# Designing a minibinder against a Nocardia DUF6968 protein

Our target is a DUF6968 domain-containing protein from Nocardia, possibly just one domain of it. The site spans a helix, neighboring strands and loops, and a stretch near the N terminus.

Here is the target: MTEPLIDFKRDVGPFGDPVATRELTSEVHGGPVIVAVGKPRPHPSLERTWFCPWRIEGIEDQPISGSPGVGIDGWQALDAAMEIAGAALQGSGHPVNFHGGPPGIRGMSSD

And here is our starting binder, 66 residues long: DYEEEFEELEKIAENAEVDPEDYDKFLYIFNKVFSYAASKGLLKKSESKFERLFKILQRNYEDYSQ

Predicted complex (target, then binder):
Amino acid sequence: MTEPLIDFKRDVGPFGDPVATRELTSEVHGGPVIVAVGKPRPHPSLERTWFCPWRIEGIEDQPISGSPGVGIDGWQALDAAMEIAGAALQGSGHPVNFHGGPPGIRGMSSD
Amino acid sequence: DYEEEFEELEKIAENAEVDPEDYDKFLYIFNKVFSYAASKGLLKKSESKFERLFKILQRNYEDYSQ
């Protein structure tokens, strides 16, 4: 195996200012759970490769994060990041509501 | 666990020709696998596997495009 082209920790960079957030209410502690997506950014050297970071605050002491949404452009990367963030919230097992109703975040199962 | 699913995807990635015209297809598949793993609470355990999958696809892309 030759030199790797992508390293998510190196290449995605810091989250920065969120471009969109949704504030939910924790059914565990009653305070906020904030799901956020960051600015989609192109890979520094690869064409047609974009990353979009995401994070979830309010469940653990530090924000939950992981591999970014990836895409051929910023639109696709952002779309993927929103879905992955929703999936991560569901996978956390932490019950939340949005003004007493469903969270309304894509990537979460309604089951 | 997801180990069988990751192994199948690794085999697909290793055998795939990453044509520049098909690159978005590989990114889409990658996002779906990652989203699935996240939904099962496996985000931290699978991060290195996702990086490996992506590196395999990118290396094939680099070899194809010279």

The binder engages through its second and third helices. Its Leu27, Phe30 and Asn31 gather around target Val70, its Phe34 and Ala38 lie against the target helix, and its Phe54 meets target Ile6 and Phe8.

Every structure and outcome here is predicted, with no binding measured. Mutations always refer to the binder, and each design is built on, and compared with, the best design so far.

## 1. Pro20Ala, Ser35Asn, Phe50Tyr and Arg59Tyr

We begin with Pro20Ala, Ser35Asn, Phe50Tyr and Arg59Tyr, and the design is inferior by the score. The original residues make little or no contact, with Ser35 only grazing the target helix. The variant cannot be placed reliably, so the contacts offer no explanation.

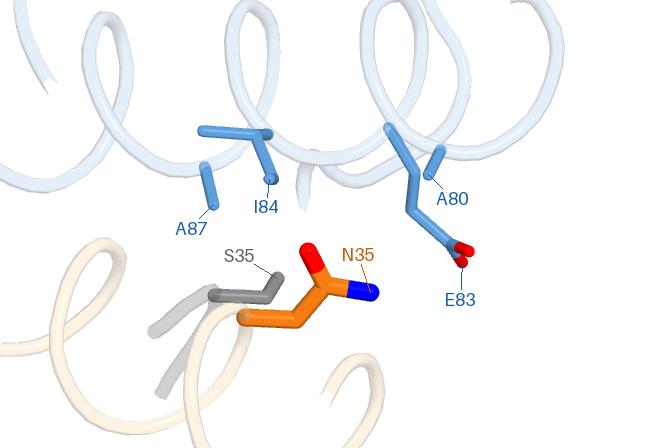
Ser35Asn beside target Glu83, Ile84 and Ala87, with the old side chain gray, the new one orange and the target's residues blue. Each close-up shows one of several predicted models, with close polar atoms joined by dashes; only those that persist from model to model count as bonds in the text.

## 2. Ala38Ser and Lys55Arg

Ala38Ser with Lys55Arg is predicted to be deleterious. Ala38 normally rests on target Ala87 and Ala88, while Lys55 brushes target Pro4 and Ile6. A hydroxyl may suit that nonpolar alanine patch poorly, but the new binding mode is uncertain and either mutation could be responsible.

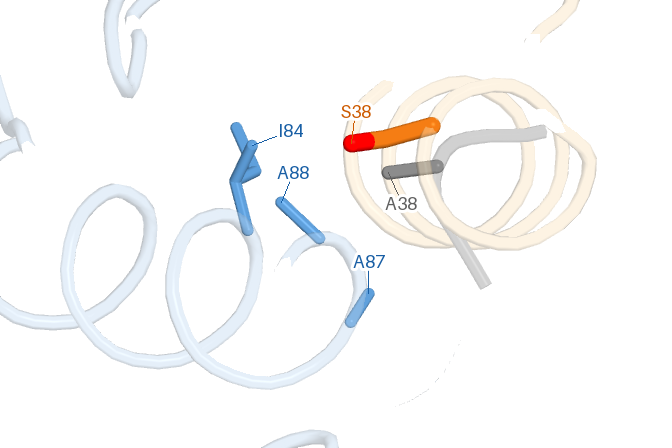
Ala38Ser with target Ile84, Ala87 and Ala88.

## 3. Ser35Glu and Glu51Leu

With Ser35Glu and Glu51Leu, predicted affinity is lower. Before the change, Glu51 lies against target Phe8 and hydrogen bonds to its backbone; afterward, we have no dependable complex. Placing a carboxylate at position 35, near target Glu83, may also introduce repulsion.

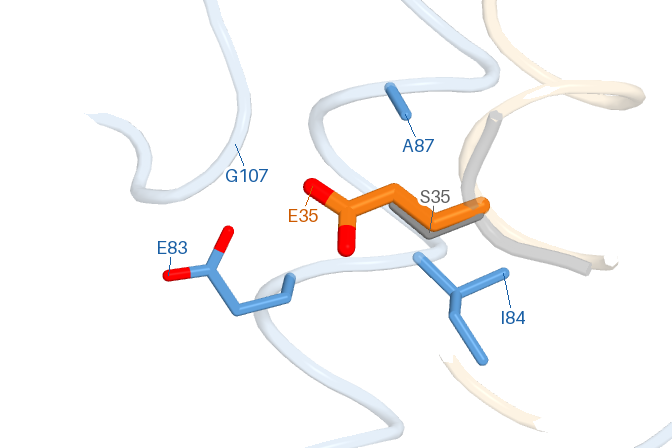
Ser35Glu with target Glu83, Ile84, Ala87 and Gly107.

## 4. Tyr23Asn, Gly41Pro, Glu51Lys and Gln58Gly

The calculation disfavors Tyr23Asn, Gly41Pro, Glu51Lys and Gln58Gly together. We give up a tyrosine that leans on target Arg48 and hydrogen bonds to target Thr49. Proline also restricts a loop, and glycine tends to loosen a helix. With no convincing pose, all remain possible causes.

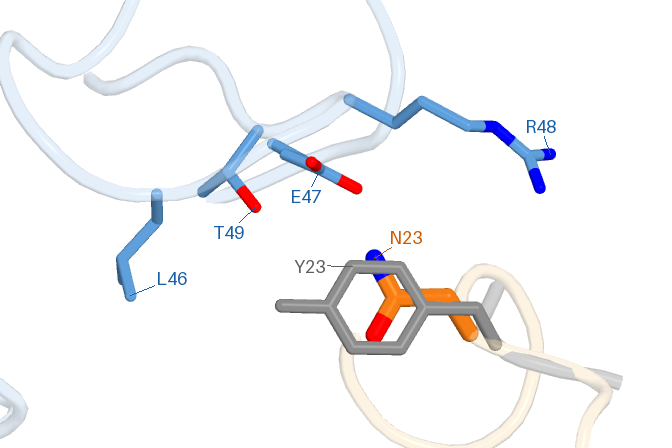
Tyr23Asn with target Leu46, Glu47, Arg48 and Thr49.

## 5. Glu51Pro and Arg59Lys

Glu51Pro with Arg59Lys is predicted to be neutral. Position 51 loses its hold on target Phe8, but also sheds a negative charge near target Asp7, and position 59 stays out of contact. Meanwhile, binder Glu47 gains contact with target Gly66 and a hydrogen bond to the target's Ser67 backbone. These effects may cancel, and we keep the starting design.

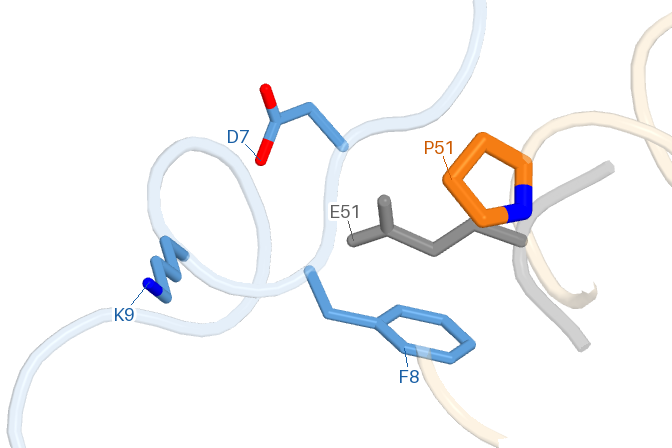
Glu51Pro with target Asp7, Phe8 and Lys9.

## 6. Ser35Phe, Ala38Val, Lys55Phe and Arg59Leu

Next come Ser35Phe, Ala38Val, Lys55Phe and Arg59Leu, which lower the predicted affinity. The binder no longer finds a well-defined position. Residues 35 and 38 both face the target helix, so the extra hydrophobic bulk may hold the helices apart.

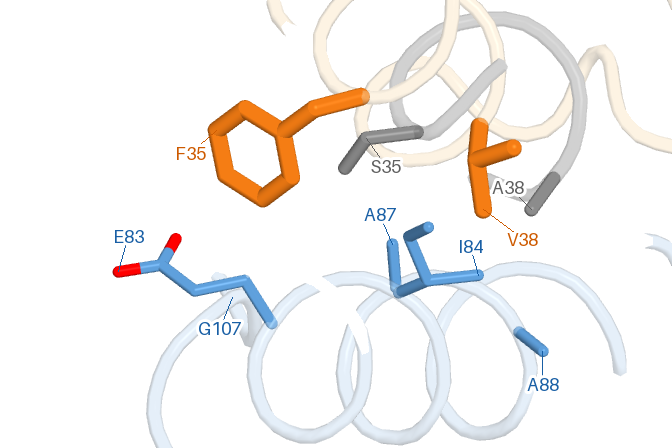
Ala38Val and Ser35Phe with target Glu83, Ile84, Ala87 and Ala88.

## 7. Ala38Lys

Ala38Lys on its own is disfavored by the calculation. The fit against target Ala87 and Ala88 gives way to an uncertain arrangement, and this time we know which mutation is responsible. A long, charged side chain probably cannot settle where a methyl group sits.

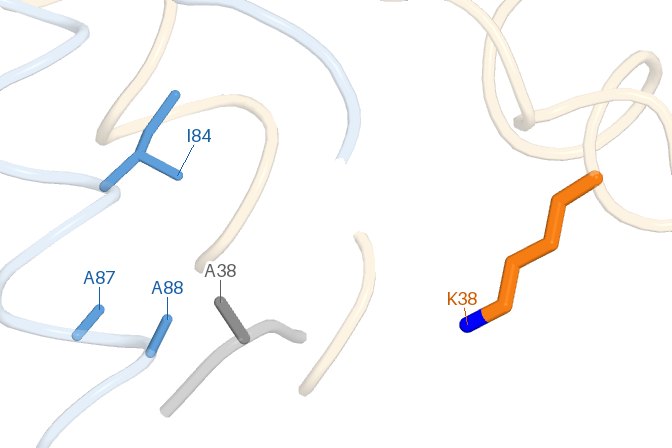
Ala38Lys, laid onto the earlier design's pose, with target Ile84, Ala87 and Ala88.

## 8. Lys55Ser

Lys55Ser is superior by the score. Where lysine only skims the target, serine hydrogen bonds to the backbone of target Ile6, plausibly because a short side chain lets that stretch come close. Elsewhere, binder Glu62 meets target Leu46, and binder Lys44 loses its salt bridge to target Glu60. We carry Lys55Ser forward.

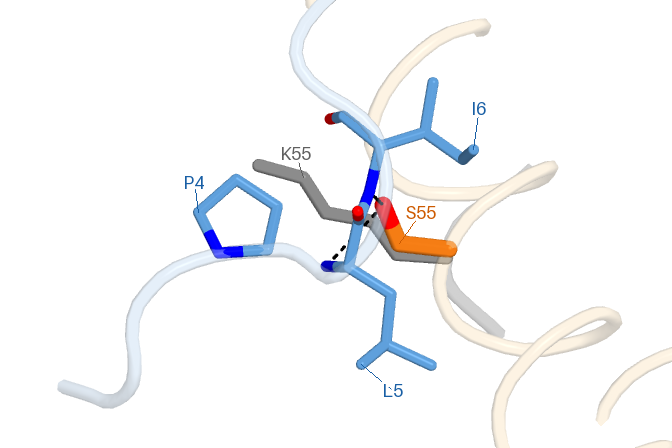
Lys55Ser with target Pro4, Leu5 and Ile6.

## 9. Asp24Arg and Leu43Val

Asp24Arg and Leu43Val leave predicted affinity about the same. Position 24 still touches target Ile72, and position 43 still touches target Trp54. A new hydrogen bond from the Arg24 backbone to target Gln76 may be offset by binder Glu62 leaving target Leu46. Neither mutation is kept.

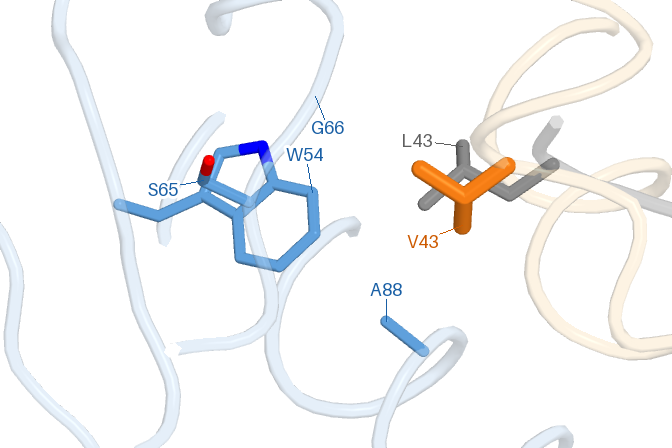
Leu43Val with target Trp54, Ser65, Gly66 and Ala88.

## 10. Ala38Trp, Ser39Ile, Glu47Ser and Phe54Tyr

Together, Ala38Trp, Ser39Ile, Glu47Ser and Phe54Tyr are predicted to be strongly deleterious. In the best design so far, Ala38 and Ser39 sit on target Ala87, and Phe54 contacts target Ile6, Thr49 and Val70. No trustworthy complex emerges for the variant. Crowding by tryptophan is a reasonable suspect, though we cannot isolate it.

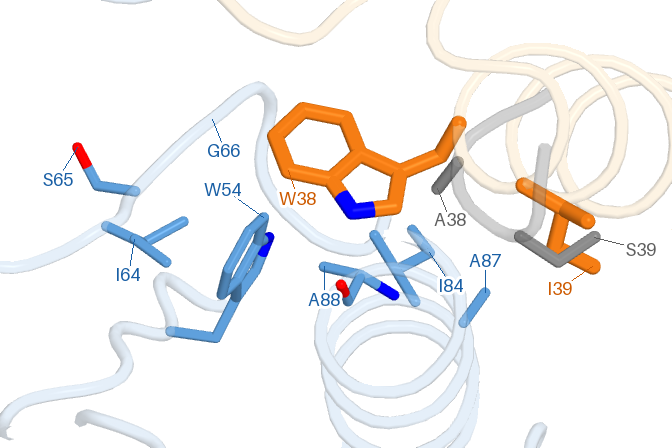
Ala38Trp and Ser39Ile with target Trp54, Ile84, Ala87 and Ala88.

## 11. Pro20Glu, Ser39Arg, Gln58Ala and Glu62Gln

With Pro20Glu, Ser39Arg, Gln58Ala and Glu62Gln, predicted affinity is higher. Arg39 keeps serine's contact with target Ala87 and reaches further, touching target Gln90, forming a salt bridge with target Glu83 and hydrogen bonding to the target's Gly107 backbone. Binder Lys32 gives up its own bridge to Glu83.

Glu20 forms a salt bridge with target Arg48, which proline hardly reaches. Ala58 adds contact with target Leu5, while Gln62 eases away from target Leu46. Charge pairing probably helps, but the credit belongs to the group, and we keep all four.

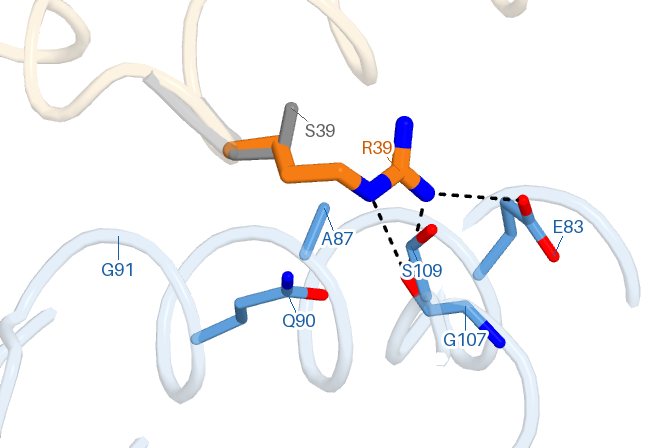
Ser39Arg with target Glu83, Ala87, Gln90 and Gly107.

## 12. Leu27Val, Ala38Ser, Arg39Tyr and Ser55Trp

The design with Leu27Val, Ala38Ser, Arg39Tyr and Ser55Trp is far inferior by the score. Val27 falls short of target Ile72, and Ser38 loses target Ala88. Tyr39 and Trp55 still touch the surface, but the polar links to target Glu83, Gly107 and Ile6 disappear. Aromatic bulk apparently cannot repay these combined losses.

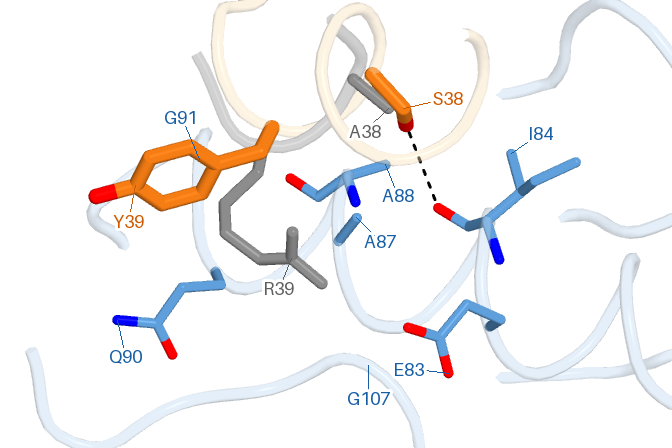
Arg39Tyr and Ala38Ser with target Glu83, Ala87, Ala88 and Gln90.

## 13. Gln66Asn

The calculation is indifferent to Gln66Asn. The binder's last residue goes from a glancing contact with target Glu47 to no persistent contact, so presumably little is at stake. Glutamine stays.

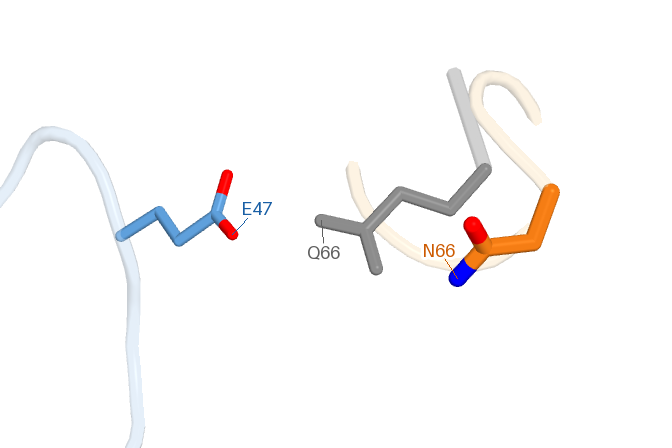
Gln66Asn with target Glu47.

## 14. Arg39Lys

Arg39Lys is roughly equal by the score. Lysine preserves the packing against target Ala87 and Gln90, and trades the links to target Glu83 and Gly107 for a hydrogen bond to target Ser109. That suggests the salt bridge itself is replaceable. We retain arginine.

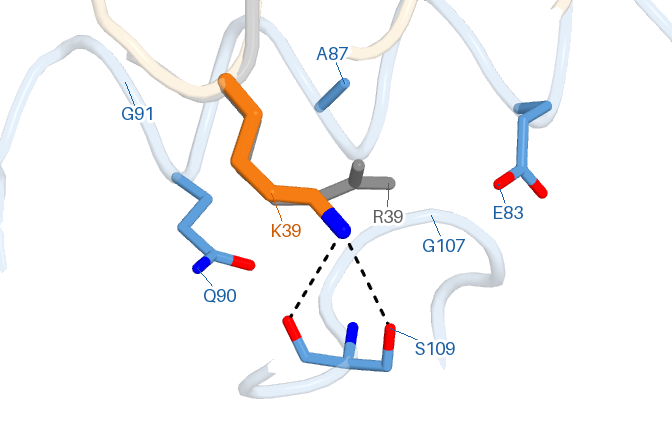
Arg39Lys with target Glu83, Ala87, Gln90 and Ser109.

## 15. Asp24Pro and Phe54Tyr

Predicted affinity is much lower with Asp24Pro and Phe54Tyr. Proline removes a salt bridge that Asp24 by now makes with target Arg48. Tyr54 keeps target Ile6 and Phe8 but loses target Phe51 and Val70, perhaps because a hydroxyl is costly to bury there. Binder Tyr23 also leaves target Arg48, and binder Glu51 loses its hydrogen bond to target Phe8. Either mutation could drive this wider disturbance.

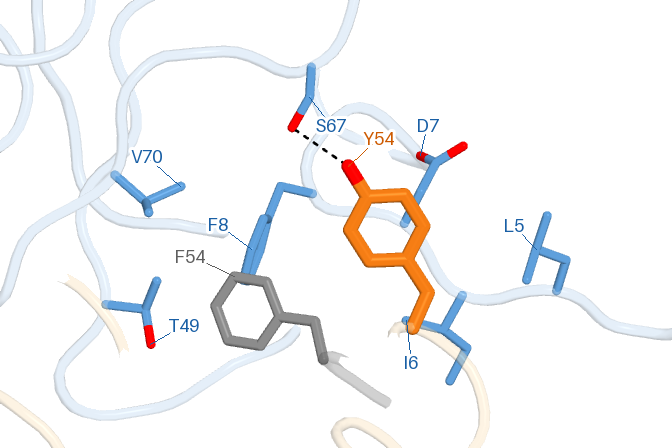
Phe54Tyr with target Ile6, Phe8, Thr49 and Val70.

## 16. Arg39Gln and Glu51Asp

Arg39Gln with Glu51Asp is disfavored by the calculation. Gln39 hydrogen bonds to target Gln90 but lets go of target Glu83 and Gly107. The shorter Asp51 loses the hydrogen bond to the target's Phe8 backbone, yet stays near target Asp7. It may be paying for like charges without the compensating bond.

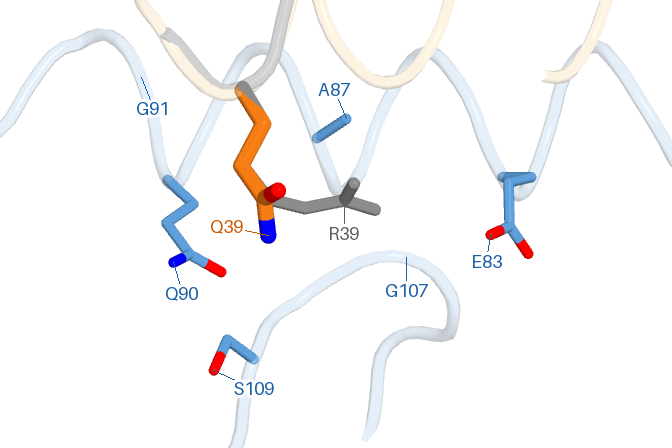
Arg39Gln with target Glu83, Ala87, Gln90 and Gly107.

## 17. Leu27Ala, Asn31His, Glu47Pro and Glu51Leu

The calculation strongly disfavors Leu27Ala, Asn31His, Glu47Pro and Glu51Leu. Beforehand, Leu27 covers target Val70 through Ile72, Asn31 hydrogen bonds to that strand's backbone, and both glutamates touch target Phe8. The variant has no reliable placement, possibly because so many supports change at once.

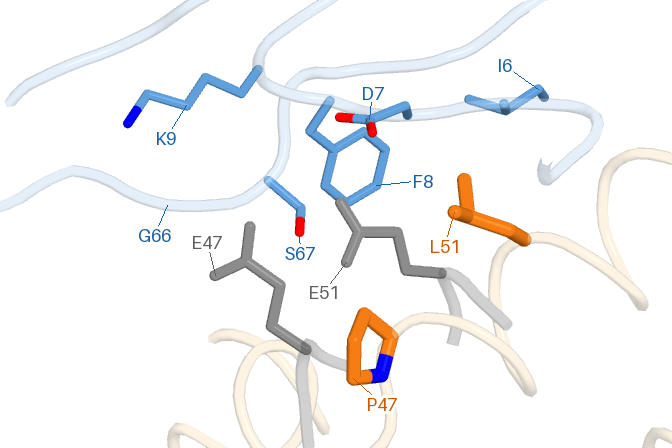
Glu51Leu and Glu47Pro with target Asp7, Phe8, Gly66 and Ser67.

## 18. Phe34Ile and Leu43Met

Phe34Ile with Leu43Met is predicted to be beneficial. Isoleucine touches target Ser67 and Ile84 just as phenylalanine does, while position 43 shifts from target Trp54 to target Ser67. Binder Arg39 gains a hydrogen bond to target Gln90, and binder Gln66 settles against target Glu47. The smaller isoleucine and flexible methionine may allow a closer fit, and we keep both.

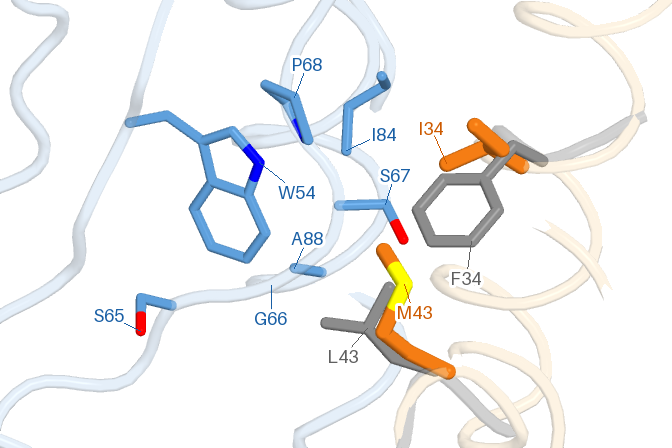
Leu43Met and Phe34Ile with target Trp54, Ser67 and Ile84.

## What this target wants from a binder

Design 18 is the best overall, and far superior to the start by the score. It carries Pro20Glu, Phe34Ile, Ser39Arg, Leu43Met, Lys55Ser, Gln58Ala and Glu62Gln, and its interface is predicted with confidence.

Here is its sequence: DYEEEFEELEKIAENAEVDEEDYDKFLYIFNKVISYAARKGLMKKSESKFERLFSILARNYQDYSQ

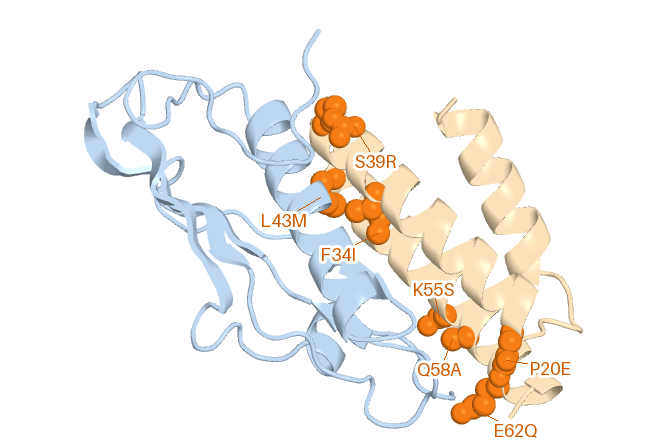
The final complex, with the target pale blue, the binder pale orange and side chains that differ from the start as orange spheres.

The predictions favor a nonpolar center, with binder Leu27 and Phe30 on target Val70, Ile34 on target Ile84, Met43 on target Ser67, and Phe54 among target Ile6, Phe8, Phe51 and Val70. They favor small side chains where the chains appear to come close: alanine at 38, and serine at 55 bonding to the target's Ile6 backbone. Single mutations support both choices over lysine.

Around that center, the favored design bonds to the target backbone through its Asn31, Glu47 and Glu51, although a design with proline at 51 is tolerated. It places Glu20, Tyr23 and Asp24 by target Arg48, and a long, positive side chain at 39, where arginine and lysine fare alike.

Finally, the predictions argue against enlarging residue 35 or 38, trimming Leu27, or putting tyrosine at 54. Apart from Ala38Lys, those warnings come from combined mutations, so we should hold them more loosely.